The target is a bacterial EndoU nuclease domain-containing protein, and the sequence shown may be only one domain of it. EndoU enzymes are best known for cutting RNA.

Target sequence: MVHNAGSNYSTSRVPHRTKPRIEEGNLNEGWKHIDARHVTGNHPKGSGDLFPSGTTRKQIEDAAQIVVKKGTRISDPSKRIQTFEKVIKVNGRRDLVRVIVDADDFNRVITIFPVRGGG

The site combines two kinds of surface. Strand residues I81, I100, I110 and F113 offer greasy patches, while H33, R37 and H38 on helices, K45, K79 and R80 in loops, and R98 and R108 on strands make the surroundings largely basic. The target's E29 and D76 are acidic exceptions.

The binder is a 71-residue miniprotein with a long, acidic N-terminal loop followed by two helices. Nothing here has been tested at the bench: the structures are computed, and each effect is judged by how a structure prediction model scores the interface.

Starting binder: YDDDDDDDDDFNWDNYDDSDDDDDSSSRSRREWVELFNEFFQELYDEFGDEMDSDEIVDKAEELADDYLRS

Here is the predicted structure of the unmutated complex.
Amino acid sequence: MVHNAGSNYSTSRVPHRTKPRIEEGNLNEGWKHIDARHVTGNHPKGSGDLFPSGTTRKQIEDAAQIVVKKGTRISDPSKRIQTFEKVIKVNGRRDLVRVIVDADDFNRVITIFPVRGGG
Amino acid sequence: YDDDDDDDDDFNWDNYDDSDDDDDSSSRSRREWVELFNEFFQELYDEFGDEMDSDEIVDKAEELADDYLRS
Repeated sequence: MVHNAGSNYSTSRVPHRTKPRIEEGNLNEGWKHIDARHVTGNHPKGSGDLFPSGTTRKQIEDAAQIVVKKGTRISDPSKRIQTFEKVIKVNGRRDLVRVIVDADDFNRVITIFPVRGGG
Repeated sequence: YDDDDDDDDDFNWDNYDDSDDDDDSSSRSRREWVELFNEFFQELYDEFGDEMDSDEIVDKAEELADDYLRS
């Protein structure tokens, strides 16, 4: 397919506001990481900033979609890794939520977390 | 088959306004921090994504951005 001058050849690259996908992943990224660092706090390397107690995977998936579709991009749009932020309410608590996706892999979510800073 | 072609434009629980932001000429240093953070994140993720979890990468990228701007 060569009619597109200047086009990319990545077949898994999607528009940056595409619905993000949270896959199972592993302890480094994806659902297992998010759950361990940001939901249960049971990650072998320690807890990160936690969503409110009782937050479910579906709530986190919905939050990721909202942040990617409606949030502020804070990454360079020419890069593969895209980062978005938005203040949203998750399970009753308002937080600035940051989502990091790999736009060359169908917007697979690397991680999502509340940016608490100290809280 | 892909159903993410659109949008939800008529229904939007985001009717709230965002908190507040005010414009400030000093916000240029925050833009620099964000650019540095994302550049460091991508570099670390590309090189160490199999060894460091994404929280470690976030923490390191923030530390590098802070160090760059602080000195």

This starting binder is the first baseline. A variant replaces it only by outscoring it.

Binder residue N12 lies in the long loop and has no lasting contact with the target. What happens with the substitution N12E? The variant scores level with the baseline, which stays. E12 finds no lasting contact either, although the pose shifts and binder S54 loses its hydrogen bond to target H33. A new charge that meets nothing probably has little to offer.

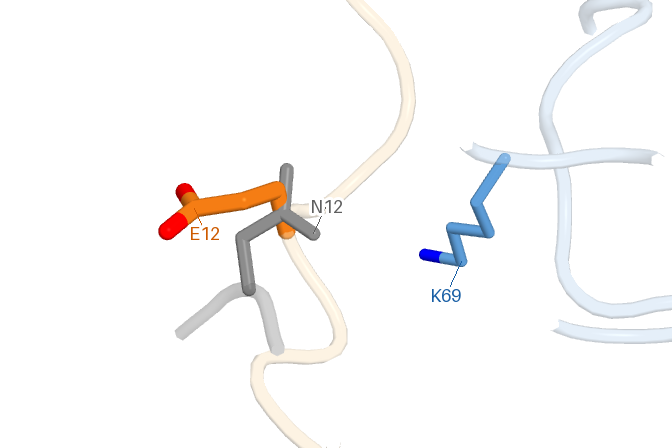
Close-up of N12E, with the old binder laid onto the new pose: old side chain gray, new one orange, target residue K69 blue. The close-ups each come from a single predicted structure, whose polar contacts are dashed; the text follows the consensus of the predictions, so the two can differ.

At the start of helix 2, binder S54 hydrogen-bonds to target N28 and H33 and rests against T111, while its neighbor E56 forms a salt bridge with K45. What if S54L and E56W are made together? The variant is far inferior by the score, and the baseline is kept. The prediction settles on no dependable pose, so new contacts can't be read. Two polar side chains give way to bulky, greasy ones, a likely problem, but the pair can't be separated.

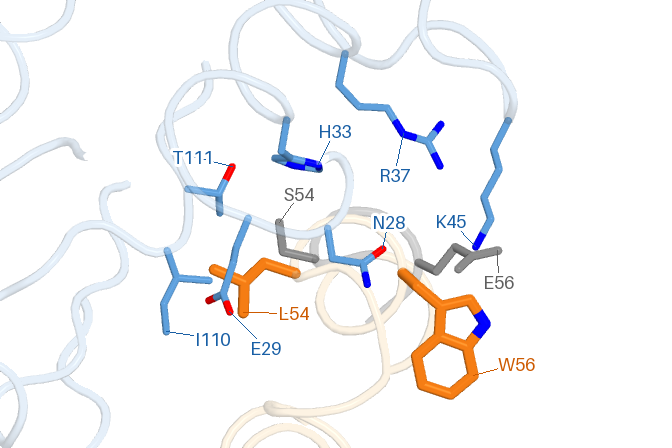
Close-up of S54L and E56W, laid onto the earlier design's pose, with target residues N28, E29, H33, R37, K45, I110 and T111.

Just before helix 2, loop residue D53 of the binder sits among target N28, H33 and H43, with a hydrogen bond to H33 and a salt bridge to R37. Can a smaller change, D53T, be accommodated? This variant ranks worse, so the baseline is unchanged. Its pose is too uncertain to list contacts. Threonine has no charge to offer R37, which probably matters.

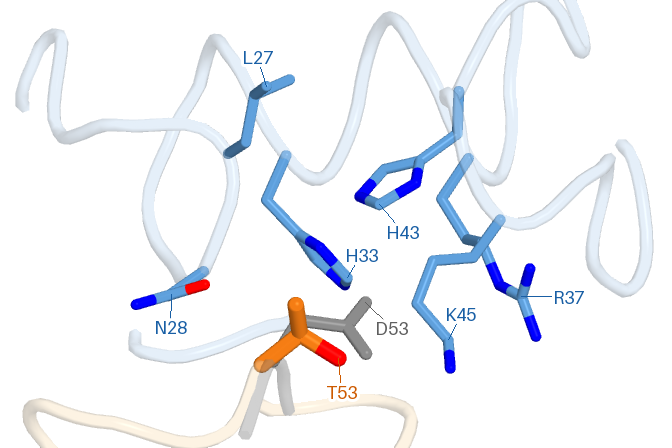
Close-up of D53T, with target residues L27, N28, H33, R37, H43 and K45.

Return to E56 and its salt bridge with target K45. How does E56L fare when it is paired with D6E, a substitution at a loop position without lasting contacts? The variant scores below the baseline, which remains in place. Again the pose isn't trustworthy. Leucine can't pair with a lysine's charge, a plausible cause, though D6E comes along with it.

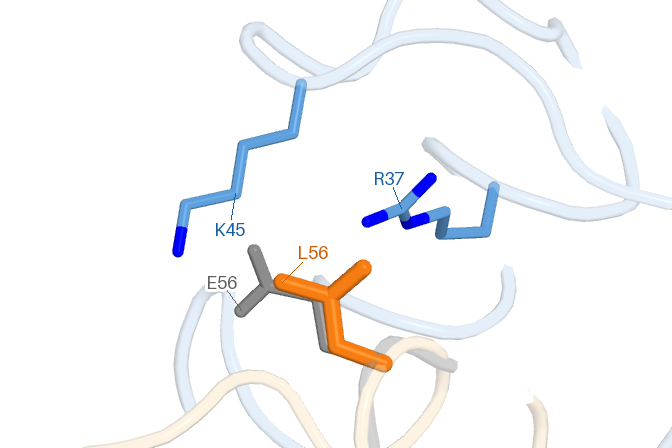
Close-up of E56L, with target residues R37 and K45.

Binder F37, on helix 1, only grazes target R98. Does adding a hydroxyl, through F37Y, change anything? The two designs rank about equally, and the baseline holds. The pose moves, and Y37 makes light contact with R98 and I100. The ring is retained and gains no firm partner, which fits the flat result.

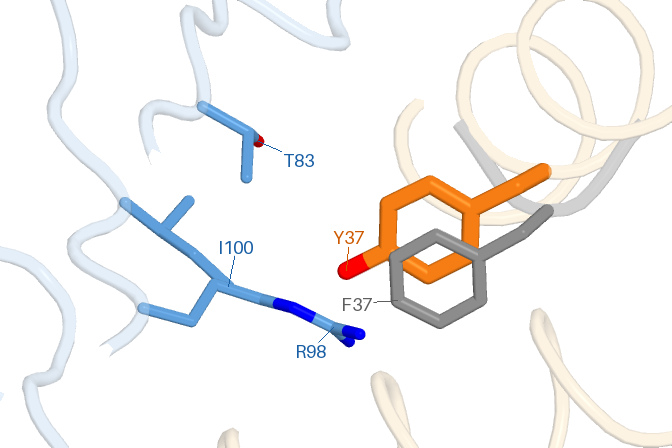
Close-up of F37Y, with target residues T83, R98 and I100.

Loop residue Y16 of the binder lightly brushes target K86, V87 and I88. Would an acid do more there, as in Y16E? By the score there is nothing to choose between them, so the baseline stays. E16 comes only loosely near K70, and S54 again loses its hydrogen bond to H33. Opposite charges alone don't seem to secure a contact here.

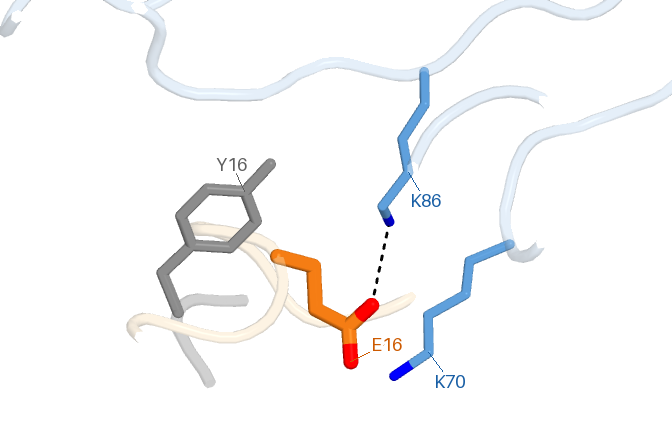
Close-up of Y16E, with the old binder laid onto the new pose and target residues K70 and K86.

What if the same loop position takes a base instead, Y16R, alongside F37Y on helix 1? The old residues make only light contacts, with K86, V87 and I88 for Y16 and with R98 for F37. This variant matches the baseline without displacing it. R16 has no lasting contact, while Y37 now hydrogen-bonds to target R98 in a shifted pose. The added bond brings no visible gain.

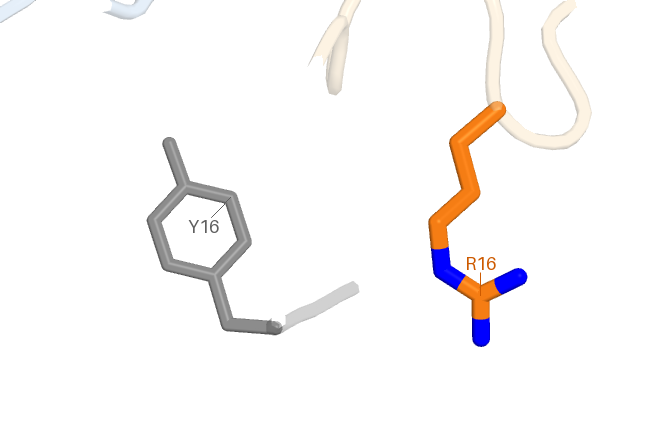
Close-up of Y16R, with the old binder laid onto the new pose and no target residue near enough to draw.

Binder W13, also in the loop, lies against target I66. Is that large aromatic ring needed, or can W13E replace it? The score barely distinguishes the two, and the baseline is retained. E13 keeps no lasting contact, and the pose shifts. The W13 contact therefore appears to contribute little.

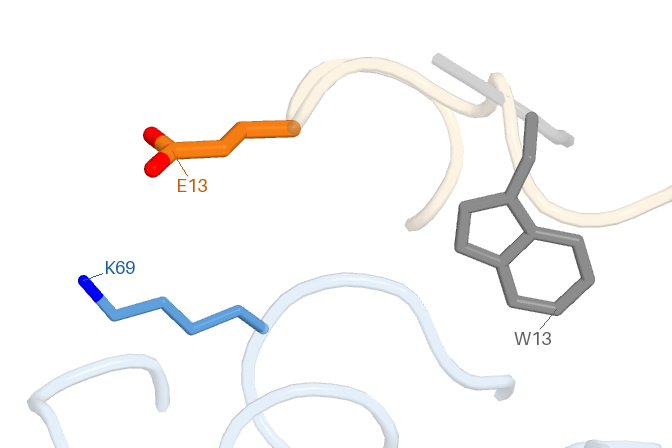
Close-up of W13E, with the old binder laid onto the new pose and target residue K69.

On helix 1, binder E39 forms a salt bridge with target K79. On helix 2, D55 hydrogen-bonds to H33 and H38 and pairs with R37. What does the double substitution E39D and D55T do? It ranks better and becomes the new baseline. D39 keeps the K79 salt bridge; T55 keeps the histidine hydrogen bonds and rests against R37 without a charge pair. Elsewhere, F37 now lies against I100, and N38 switches its hydrogen bond from the backbone of I74 to that of I81, while D53 loses its bond to H33. The F37 contact may help, but credit can't be divided between the substitutions.

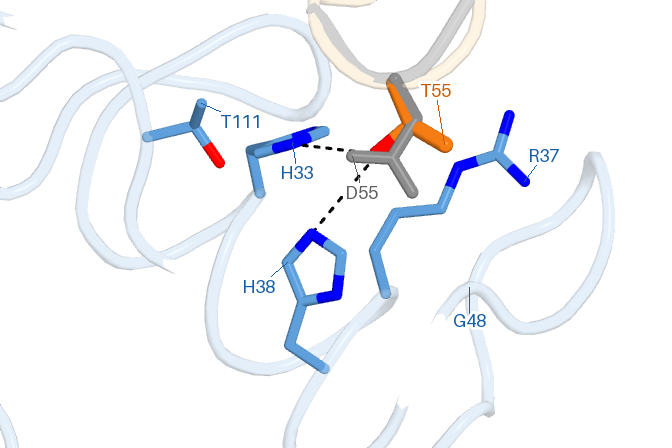
Close-up of D55T, with target residues H33, R37, H38, G48 and T111.

In this baseline, binder D53 still pairs with target R37 and now hydrogen-bonds to H43. Does D53E, which keeps the charge but lengthens the side chain, serve as well? It is far inferior by the score, and the baseline stands. No reliable pose emerges. Since the charge is unchanged, the extra length is the likely fault.

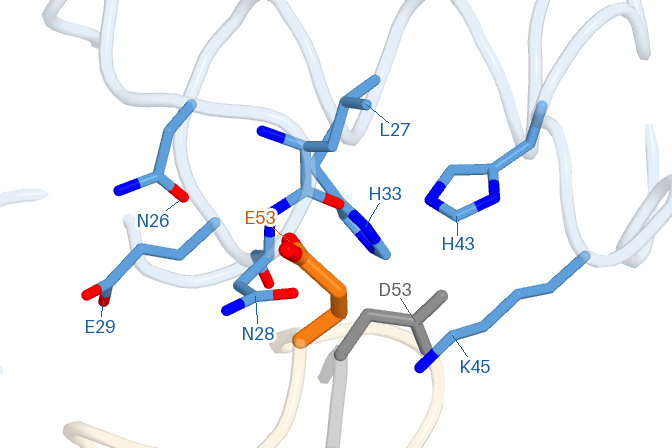
Close-up of D53E, laid onto the earlier design's pose, with target residues N26, L27, N28, E29, H33, H43 and K45.

What does the same lengthening do at binder loop residue D17, which has no lasting target contact? With D17E, the score stays about where it was, as does the baseline. E17 gains no lasting contact, so there is little for the extra length to help or disturb.

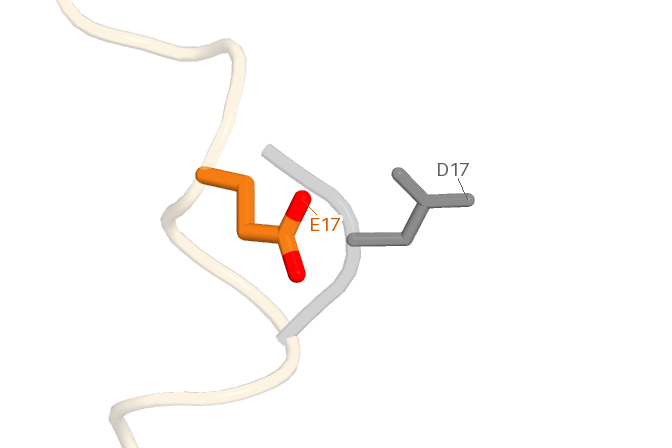
Close-up of D17E, with the old binder laid onto the new pose and no target residue near enough to draw.

Binder V34, on helix 1, rests against target I74. Can a long, charged side chain take over, as in V34R? The variant scores above the baseline and replaces it. R34 still lies against I74, presumably through the greasy part of its chain. That explains why the contact survives; the listed contacts don't explain the gain.

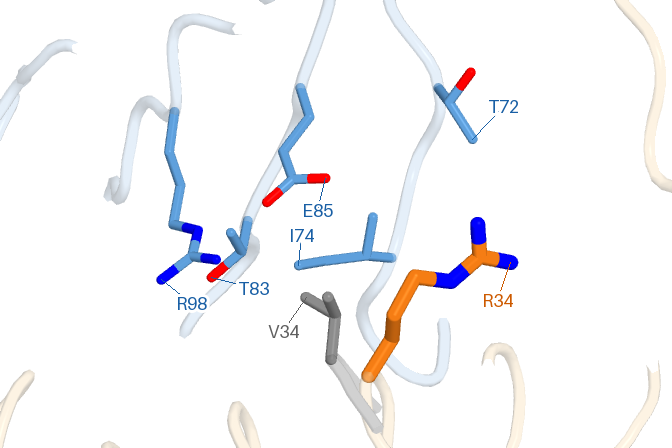
Close-up of V34R, with target residues T72, I74, T83, E85 and R98.

Binder N38 lies against target S75 and hydrogen-bonds to T83 and to the backbone of I81. What follows if N38A removes its polar group, while D20S changes a loop residue without lasting contacts? The variant is inferior by the score and isn't carried forward. A38 still meets S75 but loses both hydrogen bonds, a likely cost. New contacts, S20 and Y16 hydrogen-bonding to R94 and K86 and F37 resting against I74, don't make up for it. D20S can't be excluded as a contributor.

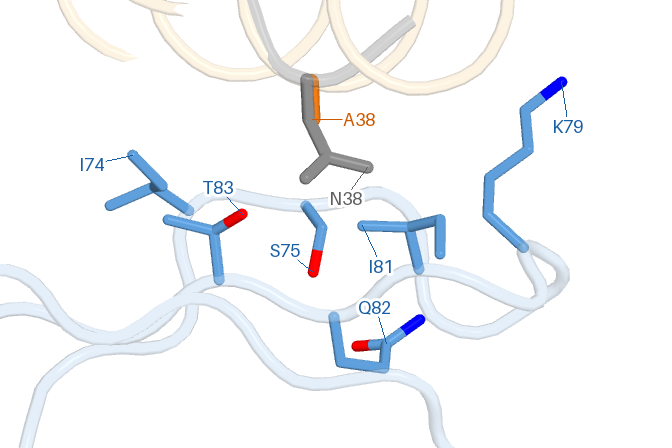
Close-up of N38A, with target residues I74, S75, K79, I81, Q82 and T83.

In the loop between the helices, the backbone of binder E51 hydrogen-bonds to target K45; D17 merely skims V87. How does E51R fare together with D17E? The pair ranks on a par with the baseline, which continues. R51 has only light contact with N28 and K45, E17 has none that lasts, and F11 no longer rests against I66. Arginine and K45 carry like charges, which may explain the weak contact, but the score hardly registers it.

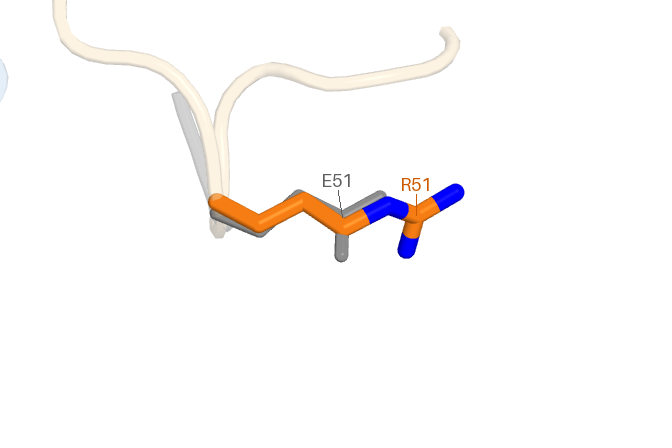
Close-up of E51R, with no target residue near enough to draw.

Binder Y45, on helix 1, lies against target E29, I81 and I110 and hydrogen-bonds to E29 and R108. What happens when Y45L is combined with Y1H, at a terminal position without lasting contacts? The variant ranks far worse, leaving the baseline as it was. Its pose can't be relied on. Leucine is greasy but can't form the tyrosine's side-chain hydrogen bonds, a probable reason, with Y1H as a possible contributor.

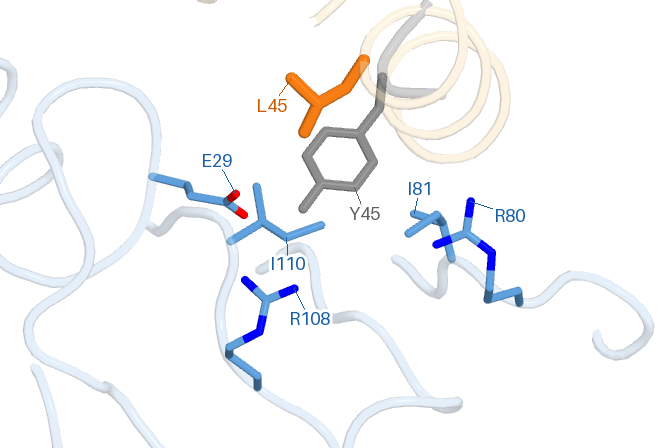
Close-up of Y45L, laid onto the earlier design's pose, with target residues E29, R80, I81, R108 and I110.

Can an aromatic ring give D17, which just skims target V87, a firmer hold? The substitution is D17Y. Y17 does settle against K86, yet the variant scores no differently from the baseline, which is kept. The pose shifts and F11 loses I66, so one loop contact may simply be traded for another.

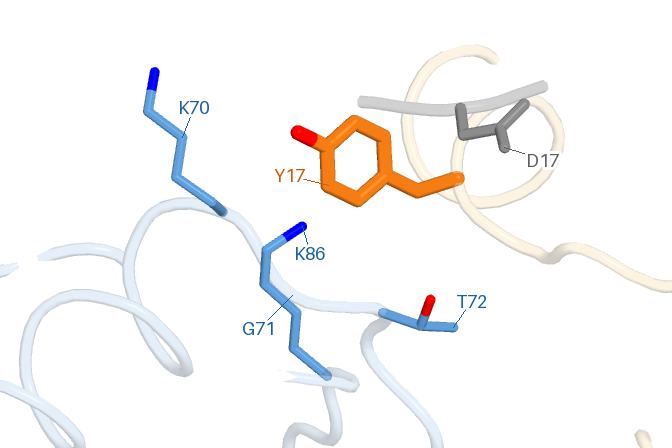
Close-up of D17Y, with the old binder laid onto the new pose and target residues K70, G71, T72 and K86.

Binder E35, on helix 1, lightly touches target I74 and D76, and W13 now has no lasting contact. What do E35R and W13T do together? The variant is superior by the score and becomes the baseline. R35 touches the same residues just as lightly, T13 touches nothing lasting, and the pose shifts. Replacing an acid with a base near D76 may ease a charge clash, though W13T isn't ruled out as a contributor.

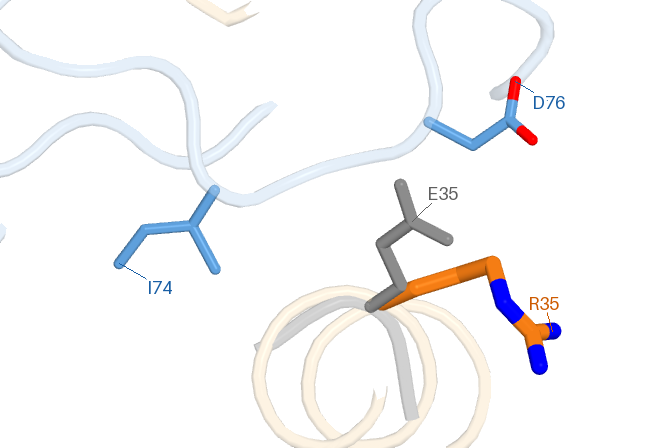
Close-up of E35R, with target residues I74 and D76.

This W13T and E35R variant is the overall best. It also carries E39D, D55T and V34R, and it ranks far better than the starting binder, with a confidently predicted interface.

Final binder: YDDDDDDDDDFNTDNYDDSDDDDDSSSRSRREWRRLFNDFFQELYDEFGDEMDSTEIVDKAEELADDYLRS

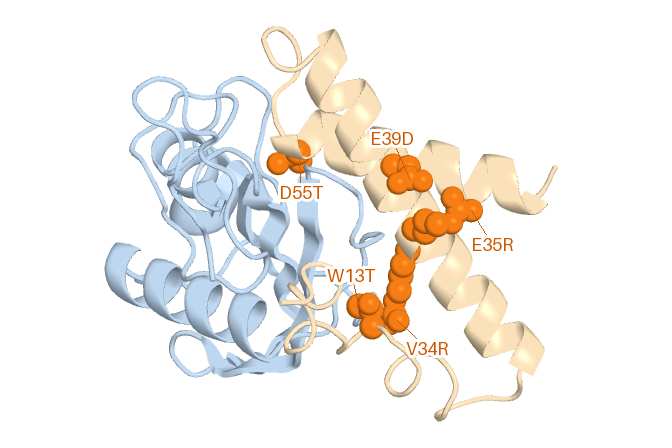
The whole final complex, target pale blue and binder pale orange, with side chains that differ from the start as orange spheres.

What do the predictions favor against this target? At the start of helix 2, they favor a short acid at D53, beside target R37 and H43: losing the charge ranks worse, and lengthening the side chain far worse. Nearby, S54 and E56 suit small polar and acidic side chains facing N28 and K45. Greasy replacements there fare badly, though always in company with other substitutions. T55 shows that an uncharged side chain can still hydrogen-bond to H33 and H38.

On helix 1, Y45 combines an aromatic ring with hydrogen bonds to E29 and R108, and N38 supplies hydrogen bonds to T83 and the backbone of I81. Losing either coincides with a poorer score, again in paired substitutions. F41 covers I81, I100 and I110, and V58 on helix 2 meets F113; these greasy contacts are untested here, as are the salt bridges from D46 to R80 and E62 to R98. An acid at 39 suits K79, with aspartate present in the best design. Arginine is favored at 34, beside I74, and perhaps at 35, near D76.

The long loop is more forgiving: single substitutions at 12, 13, 16 and 17 leave the score about level. The predictions therefore favor keeping the helix contacts intact, matching acids to the target's basic residues at the right length, and avoiding greasy side chains where polar ones already have partners.